The starting design is a nanobody directed at an Impact N-terminal domain-containing protein, whose sequence here may represent a single domain.

Target: MFDKIISDRGSRYAVSGGPARSRDEAGELLAELRRNRRFAKATHNTWAAILSGEAVRDDDGEAGASQIILQMLERADLTDHVVIVTRWYGGKHLGGDRFRHVVAAVRHYLAGIGR

Starting nanobody: EVQLVESGGGVVQPGGSLRLSCAASGFTISDYVVYWYRQAAGIERELIASISPRGLKDYVDSVKGRFTISRDNSENTMYLQMNSLRAEDTGLYYCARFFTPDEIEARPISDDIQYWGQGTLVTVSS

All structures and changes in binding described here are computed predictions, not observations. Residues are numbered sequentially along each chain, without an antibody numbering scheme.

The nanobody leans mostly on its third binding loop, CDR3. Its Pro101, Ile104 and Ile113 cover a largely hydrophobic patch that includes target Ile68, Met72, Phe99 and Val103. Around that patch, binder Asp102, Glu105 and Asp111 form salt bridges with target arginines, while Tyr35 in CDR1 hydrogen-bonds to target Gln67. This design is the first reference, and each trial is made from, and compared with, the best design so far.

What happens with I113N in CDR3? The edit is predicted to be deleterious and is dropped. Binder Ile113 rests against target Gly64 and Phe99, whereas the asparagine variant cannot be placed reliably. A polar amide is probably a poor substitute for a hydrocarbon beside an aromatic ring.

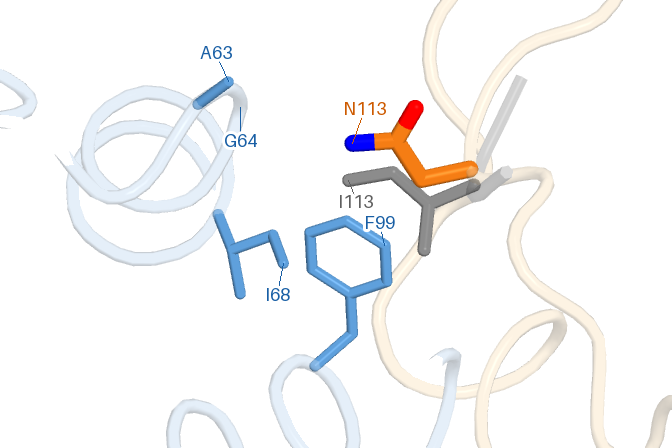
I113N is shown near target Gly64, Ile68 and Phe99, with the old side chain gray, the new one orange and target residues blue. Dashes in these pictures mark polar contacts in a single prediction; only those that persist from model to model count as bonds in the text.

How does CDR3 respond to E105I with S110D? The pair is predicted to be neutral, so the reference stays. Binder Ile105 still touches target Val103, but trades the salt bridge to target Arg107 for a backbone hydrogen bond to target Arg100. Binder Asp110 loses serine's backbone bond to target Gly96. New contacts from CDR2 may offset the losses.

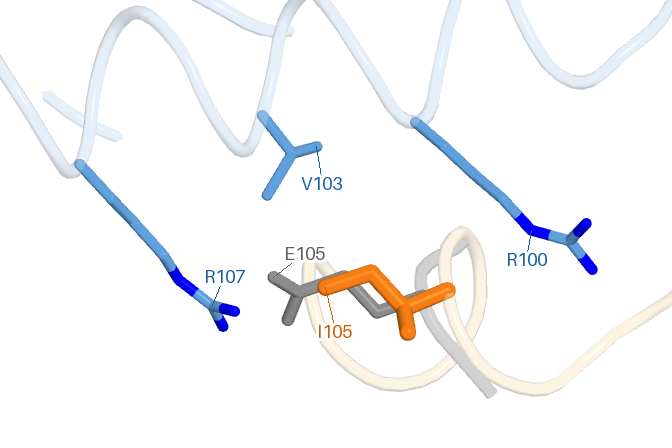
E105I is shown with target Arg100, Val103 and Arg107.

Does it matter if R107Y removes a positive charge from CDR3? The modelled interaction is about the same, and the edit is not kept. Arginine and tyrosine both hydrogen-bond to target Arg100 through their backbone, which may be why the side chain makes so little difference.

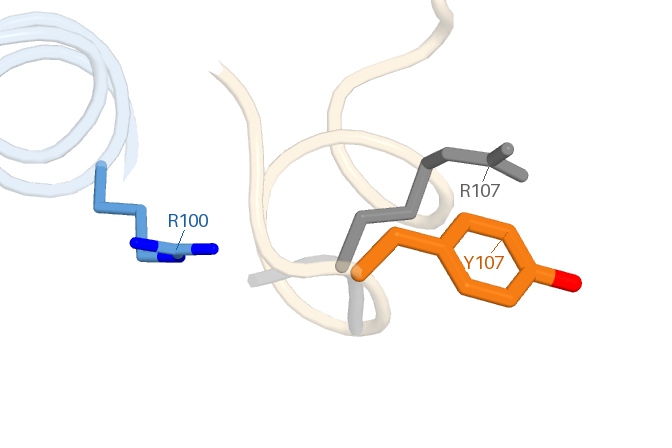
Binder edit R107Y is shown beside target Arg100.

What about F98T with I104W, shrinking one CDR3 side chain and enlarging another? Together they are expected to hurt, and both are dropped. In the reference, binder Phe98 lies against target Gly64 and Gln67, and binder Ile104 nestles among target Ile68, Phe99, Arg100 and Val103. The variant has no dependable placement, so lost packing and crowding both remain possible causes.

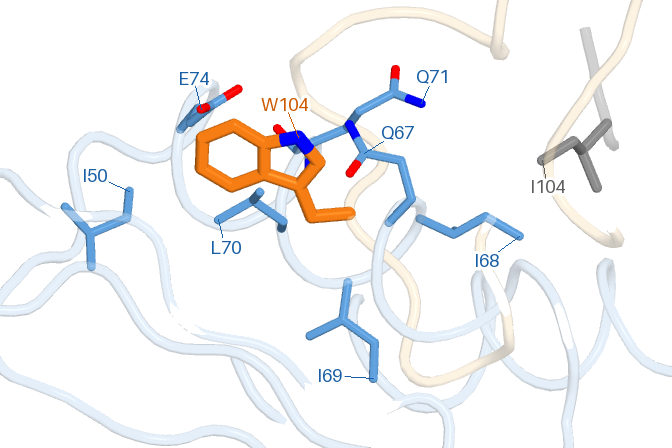
I104W is shown with the variant laid onto the earlier design's pose, along with target residues including Gln67, Ile68 and Gln71.

And if CDR3 receives D102E and I109G? The modelled interaction gets much stronger, and this becomes the reference. Binder Glu102 bridges to target Arg75 and Arg107 just as aspartate does, while binder Gly109 only grazes target Gly96 and Asp97, giving up isoleucine's packing against the former. These contacts do not explain the gain. A longer acidic reach or a freer backbone could contribute, but neither edit is tested alone.

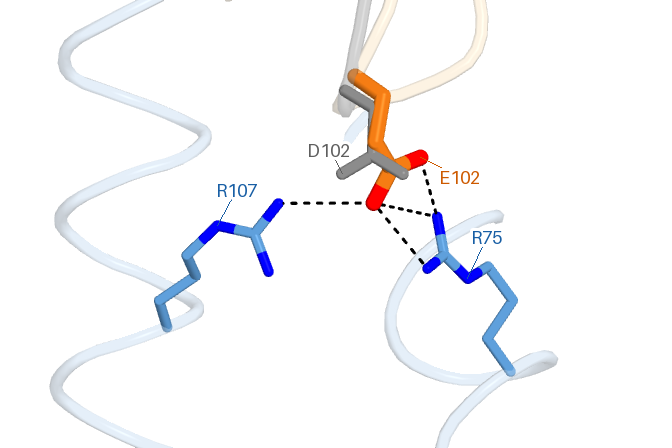
D102E is shown with target Arg75 and Arg107.

What does a neighboring acid, from P101D, do? It is predicted to be beneficial and is carried forward. Binder Asp101 keeps proline's contacts with target Met72 and Val103 and adds salt bridges to target Arg75 and Arg107, taking the latter over from binder Glu102. Charge pairing plausibly helps in this setting.

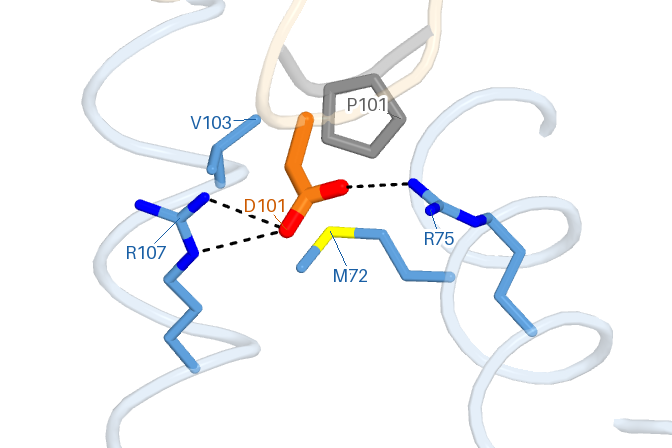
P101D is shown with target Met72, Arg75, Val103 and Arg107.

How do D31L in CDR1 and L56M in CDR2 fare? The variant is predicted to bind far more weakly, so the reference stands. Binder Leu31 loses aspartate's faint contact with target Gln71, and binder Met56 reaches target Gly53 but no longer Glu54. Binder Tyr35 and Tyr37 also lose contacts with target Gln67, suggesting a disturbance beyond the edited sites.

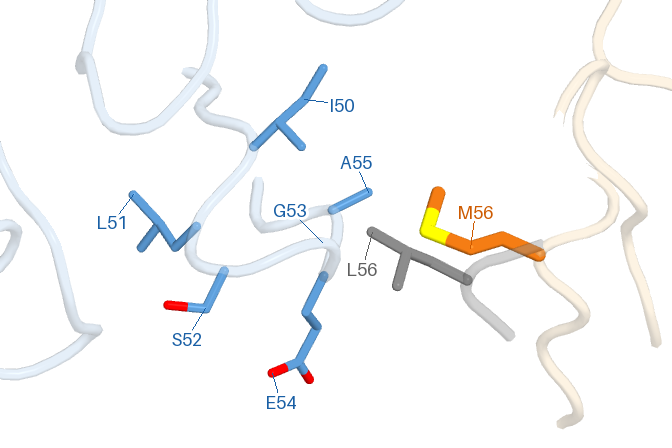
L56M is shown beside the target stretch from Ile50 to Ala55.

What if D101M puts a long nonpolar side chain into CDR3? This is expected to hurt badly, and aspartate stays. Binder Met101 touches target Met72, Arg75 and Val103 but cannot form the salt bridges to target Arg75 and Arg107. Lost charge is probably part of the cost, and methionine's length and flexibility may add to it.

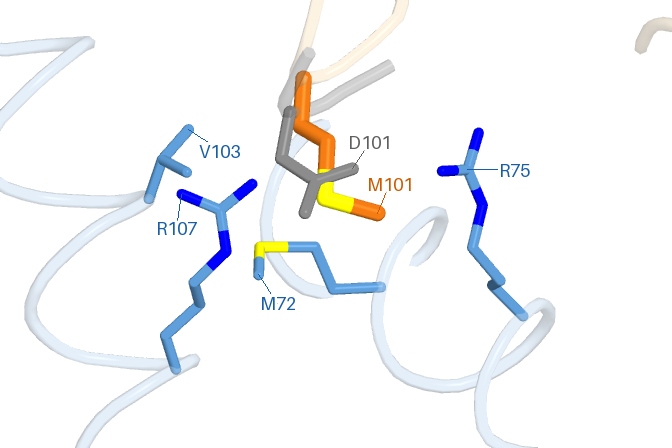
D101M is shown with target Met72, Arg75, Val103 and Arg107.

What comes of S52P in CDR2? The modelled interaction gets much weaker, and the edit is dropped. Either residue only brushes target Glu74, but with proline, binder Val33 loses its packing against that glutamate and binder Arg54 loses its salt bridge to it. Proline's restricted backbone may reshape the loop and displace its neighbors.

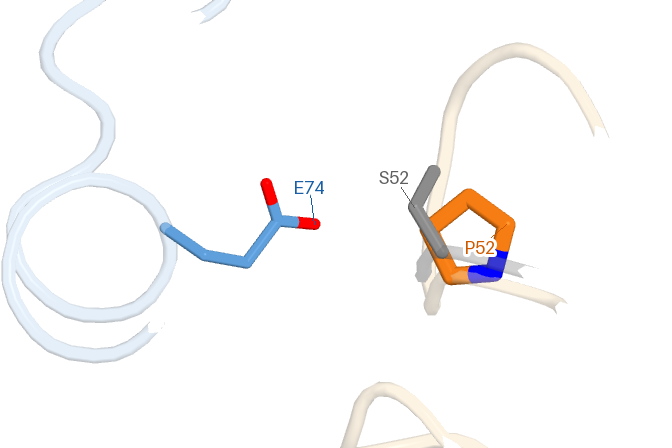
S52P is shown beside target Glu74.

How does a much larger side chain, from V33W, work out in CDR1? The variant is predicted to bind more tightly and becomes the reference. Like valine, binder Trp33 touches target Leu70 and Glu74, but it also reaches target Gln71 and hydrogen-bonds to Glu74. The indole's broad face and NH donor seem to suit this partly nonpolar, partly acidic stretch of helix. Binder Ser52 gains a hydrogen bond to the same glutamate.

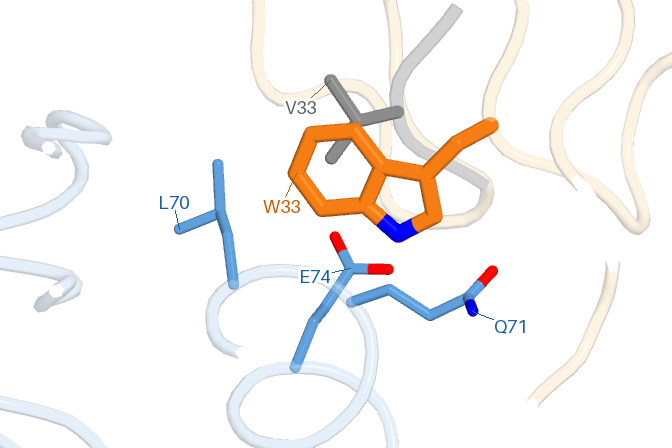
V33W is shown with target Leu70, Gln71 and Glu74.

What if R54F in CDR2 and D111Q in CDR3 each remove a charge? Predicted binding hardly moves, and neither is kept. Binder Phe54 stays against target Glu74 but loses the salt bridge to target Asp77. Binder Gln111 replaces the salt bridge to target Arg98 with a hydrogen bond and lies against target Gly95 and Gly96, which may compensate.

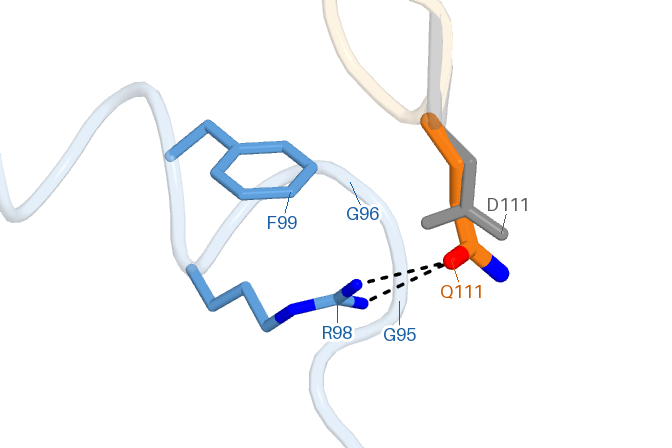
D111Q is shown with target Gly95, Gly96, Arg98 and Phe99.

Where do W33P in CDR1 and E102D in CDR3 lead? They are predicted to be strongly deleterious, leaving the reference unchanged. Binder Pro33 merely skims target Gln71 and Glu74, without tryptophan's packing or hydrogen bond. The shorter acid at binder position 102 pairs with target Arg107 instead of Arg75. Losing the indole is a likely cause, though the two effects cannot be separated.

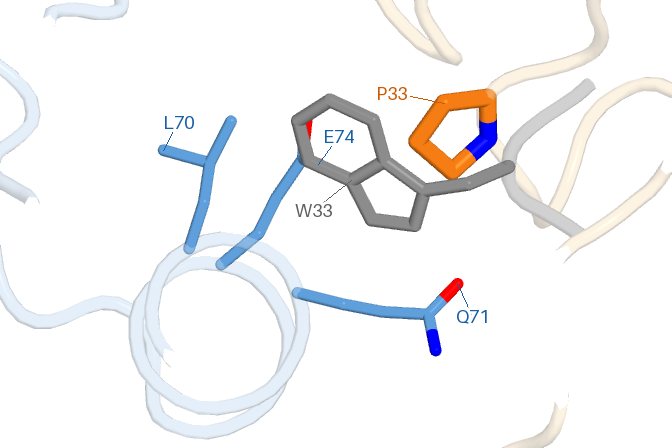
W33P is shown with target Leu70, Gln71 and Glu74.

What happens when F98L accompanies D101P, which returns proline to CDR3? The combination is expected to help, and both edits enter the reference. Binder Leu98 keeps contact with target Gln67 and Gln71 but not Ile68, which binder Ile113 now reaches. Binder Pro101 gives up aspartate's salt bridges and sits against target Met72, Arg75 and Val103, while binder Glu102 regains target Arg107. Since aspartate outperforms proline in the earlier setting, the gain may come from leucine or from the changed surroundings.

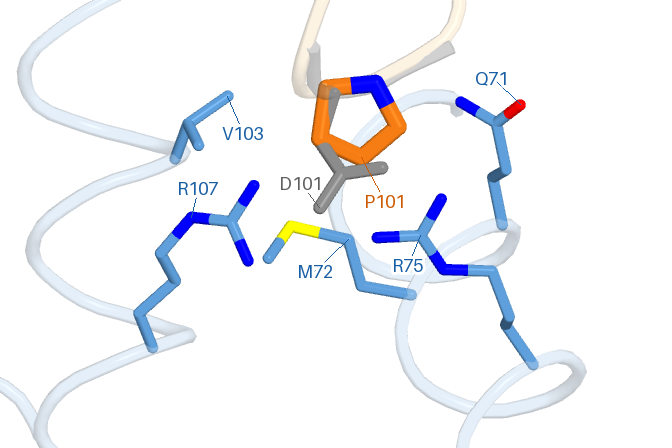
D101P is shown with target Gln71, Met72, Arg75, Val103 and Arg107.

Does P53S in CDR2 make a difference? It is predicted to be neutral, so proline stays. Binder Ser53 turns a glancing contact with target Glu74 into a hydrogen bond, but binder Arg54 loses its packing against target Asp77. The two changes may cancel.

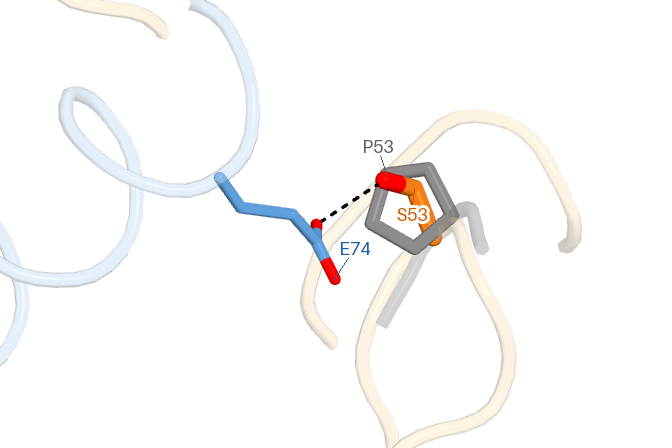
P53S is shown beside target Glu74.

What does D111Y do by swapping a CDR3 acid for a ring? The modelled interaction stays about level, and the reference holds. Binder Tyr111 leans on target Gly95, replacing aspartate's salt bridge to target Arg98 and hydrogen bond to the backbone of target Gly96. Those polar contacts appear replaceable, perhaps because water competes for them.

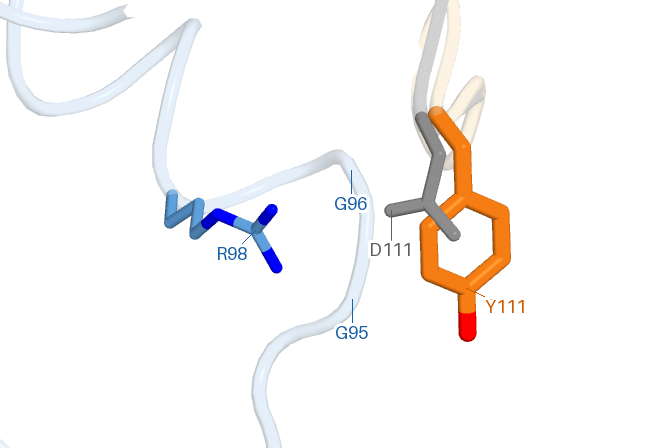
D111Y is shown with target Gly95, Gly96 and Arg98.

How about Y35N in CDR1 with S110E in CDR3? The pair is expected neither to help nor to hurt, and is not kept. Binder Asn35 hydrogen-bonds to target Gln67 where tyrosine lies against it, and binder Ser50 replaces Tyr37 as another partner of that glutamine. Binder position 110 remains at the fringe of target Gly96, so the trial looks like an even exchange.

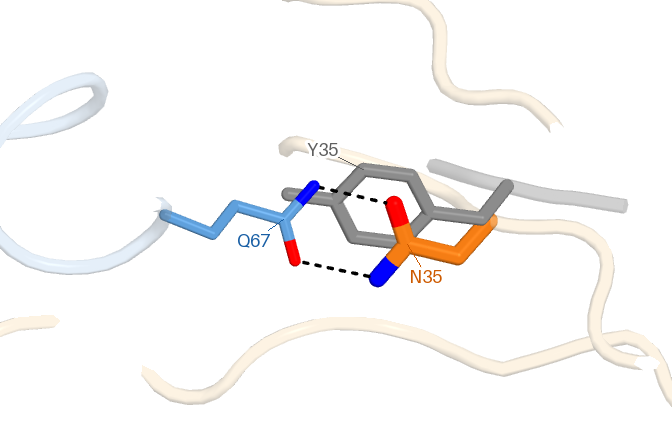
Y35N is shown beside target Gln67.

What follows from P53L in CDR2 and F99M in CDR3? Predicted binding is essentially unchanged, and the reference remains. Binder Leu53 adds packing against target Glu74 and Arg75 and a backbone hydrogen bond to Glu74, with no evident reward. Binder Met99 preserves phenylalanine's backbone bond to target Gln71, a contact that apparently needs no ring.

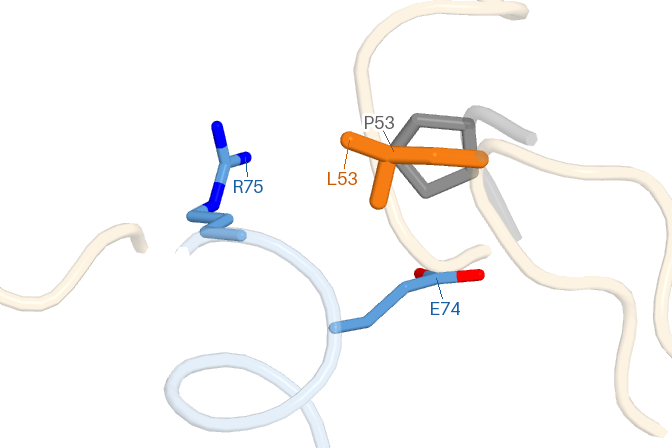
P53L is shown with target Glu74 and Arg75.

What do aromatic rings from R54Y in CDR2 and I104W in CDR3 bring? The variant is predicted to bind more weakly and is set aside. Binder Tyr54 holds on to target Glu74 but loses the salt bridge to target Asp77. Binder Trp104 touches target Ile68 and Phe99 but, unlike isoleucine, misses Arg100 and Val103. Both trials containing I104W fare worse, which suggests a poor fit, although neither isolates it.

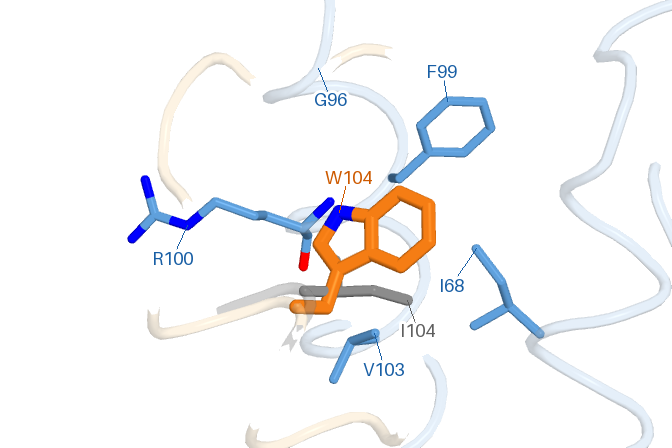
I104W is shown with target Ile68, Phe99, Arg100 and Val103.

The best design overall carries V33W, F98L, D102E and I109G, with proline back at position 101. It is predicted to bind far more tightly than the starting design, and its interface is modelled with confidence.

Final nanobody: EVQLVESGGGVVQPGGSLRLSCAASGFTISDYWVYWYRQAAGIERELIASISPRGLKDYVDSVKGRFTISRDNSENTMYLQMNSLRAEDTGLYYCARLFTPEEIEARPGSDDIQYWGQGTLVTVSS

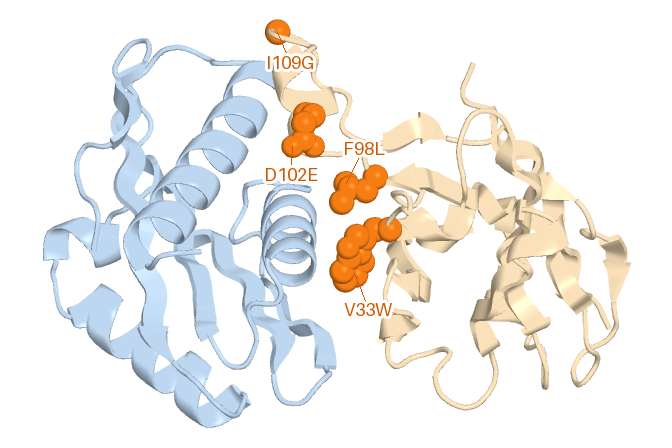
The whole final complex is shown with the target pale blue, the binder pale orange and the side chains that differ from the start as orange spheres.

So what does this target want from a binder? At the center, the predictions favor moderately sized hydrophobic side chains: binder Ile104 and Ile113 over target Ile68 and Phe99, and binder Leu98 along target Gln67 and Gln71. Beside these they favor an acid facing target Arg75 and Arg107, a role filled by binder Glu102, whose gain comes jointly with Gly109. Binder position 101 can hold proline or aspartate, depending on its surroundings. Near target Leu70 and Glu74, the predictions favor a large ring with a hydrogen-bond donor, binder Trp33, supported by polar Ser52 and Arg54.

There appears to be more freedom at binder positions 35, 53, 99, 105, 107, 110 and 111, where contacts are marginal, exchangeable or made through the backbone. The predictions argue against asparagine at binder position 113, methionine at 101 and proline at 52. Less certainly, because the edits come in pairs, they also disfavor tryptophan at 104, proline at 33, and leucine at 31 combined with methionine at 56.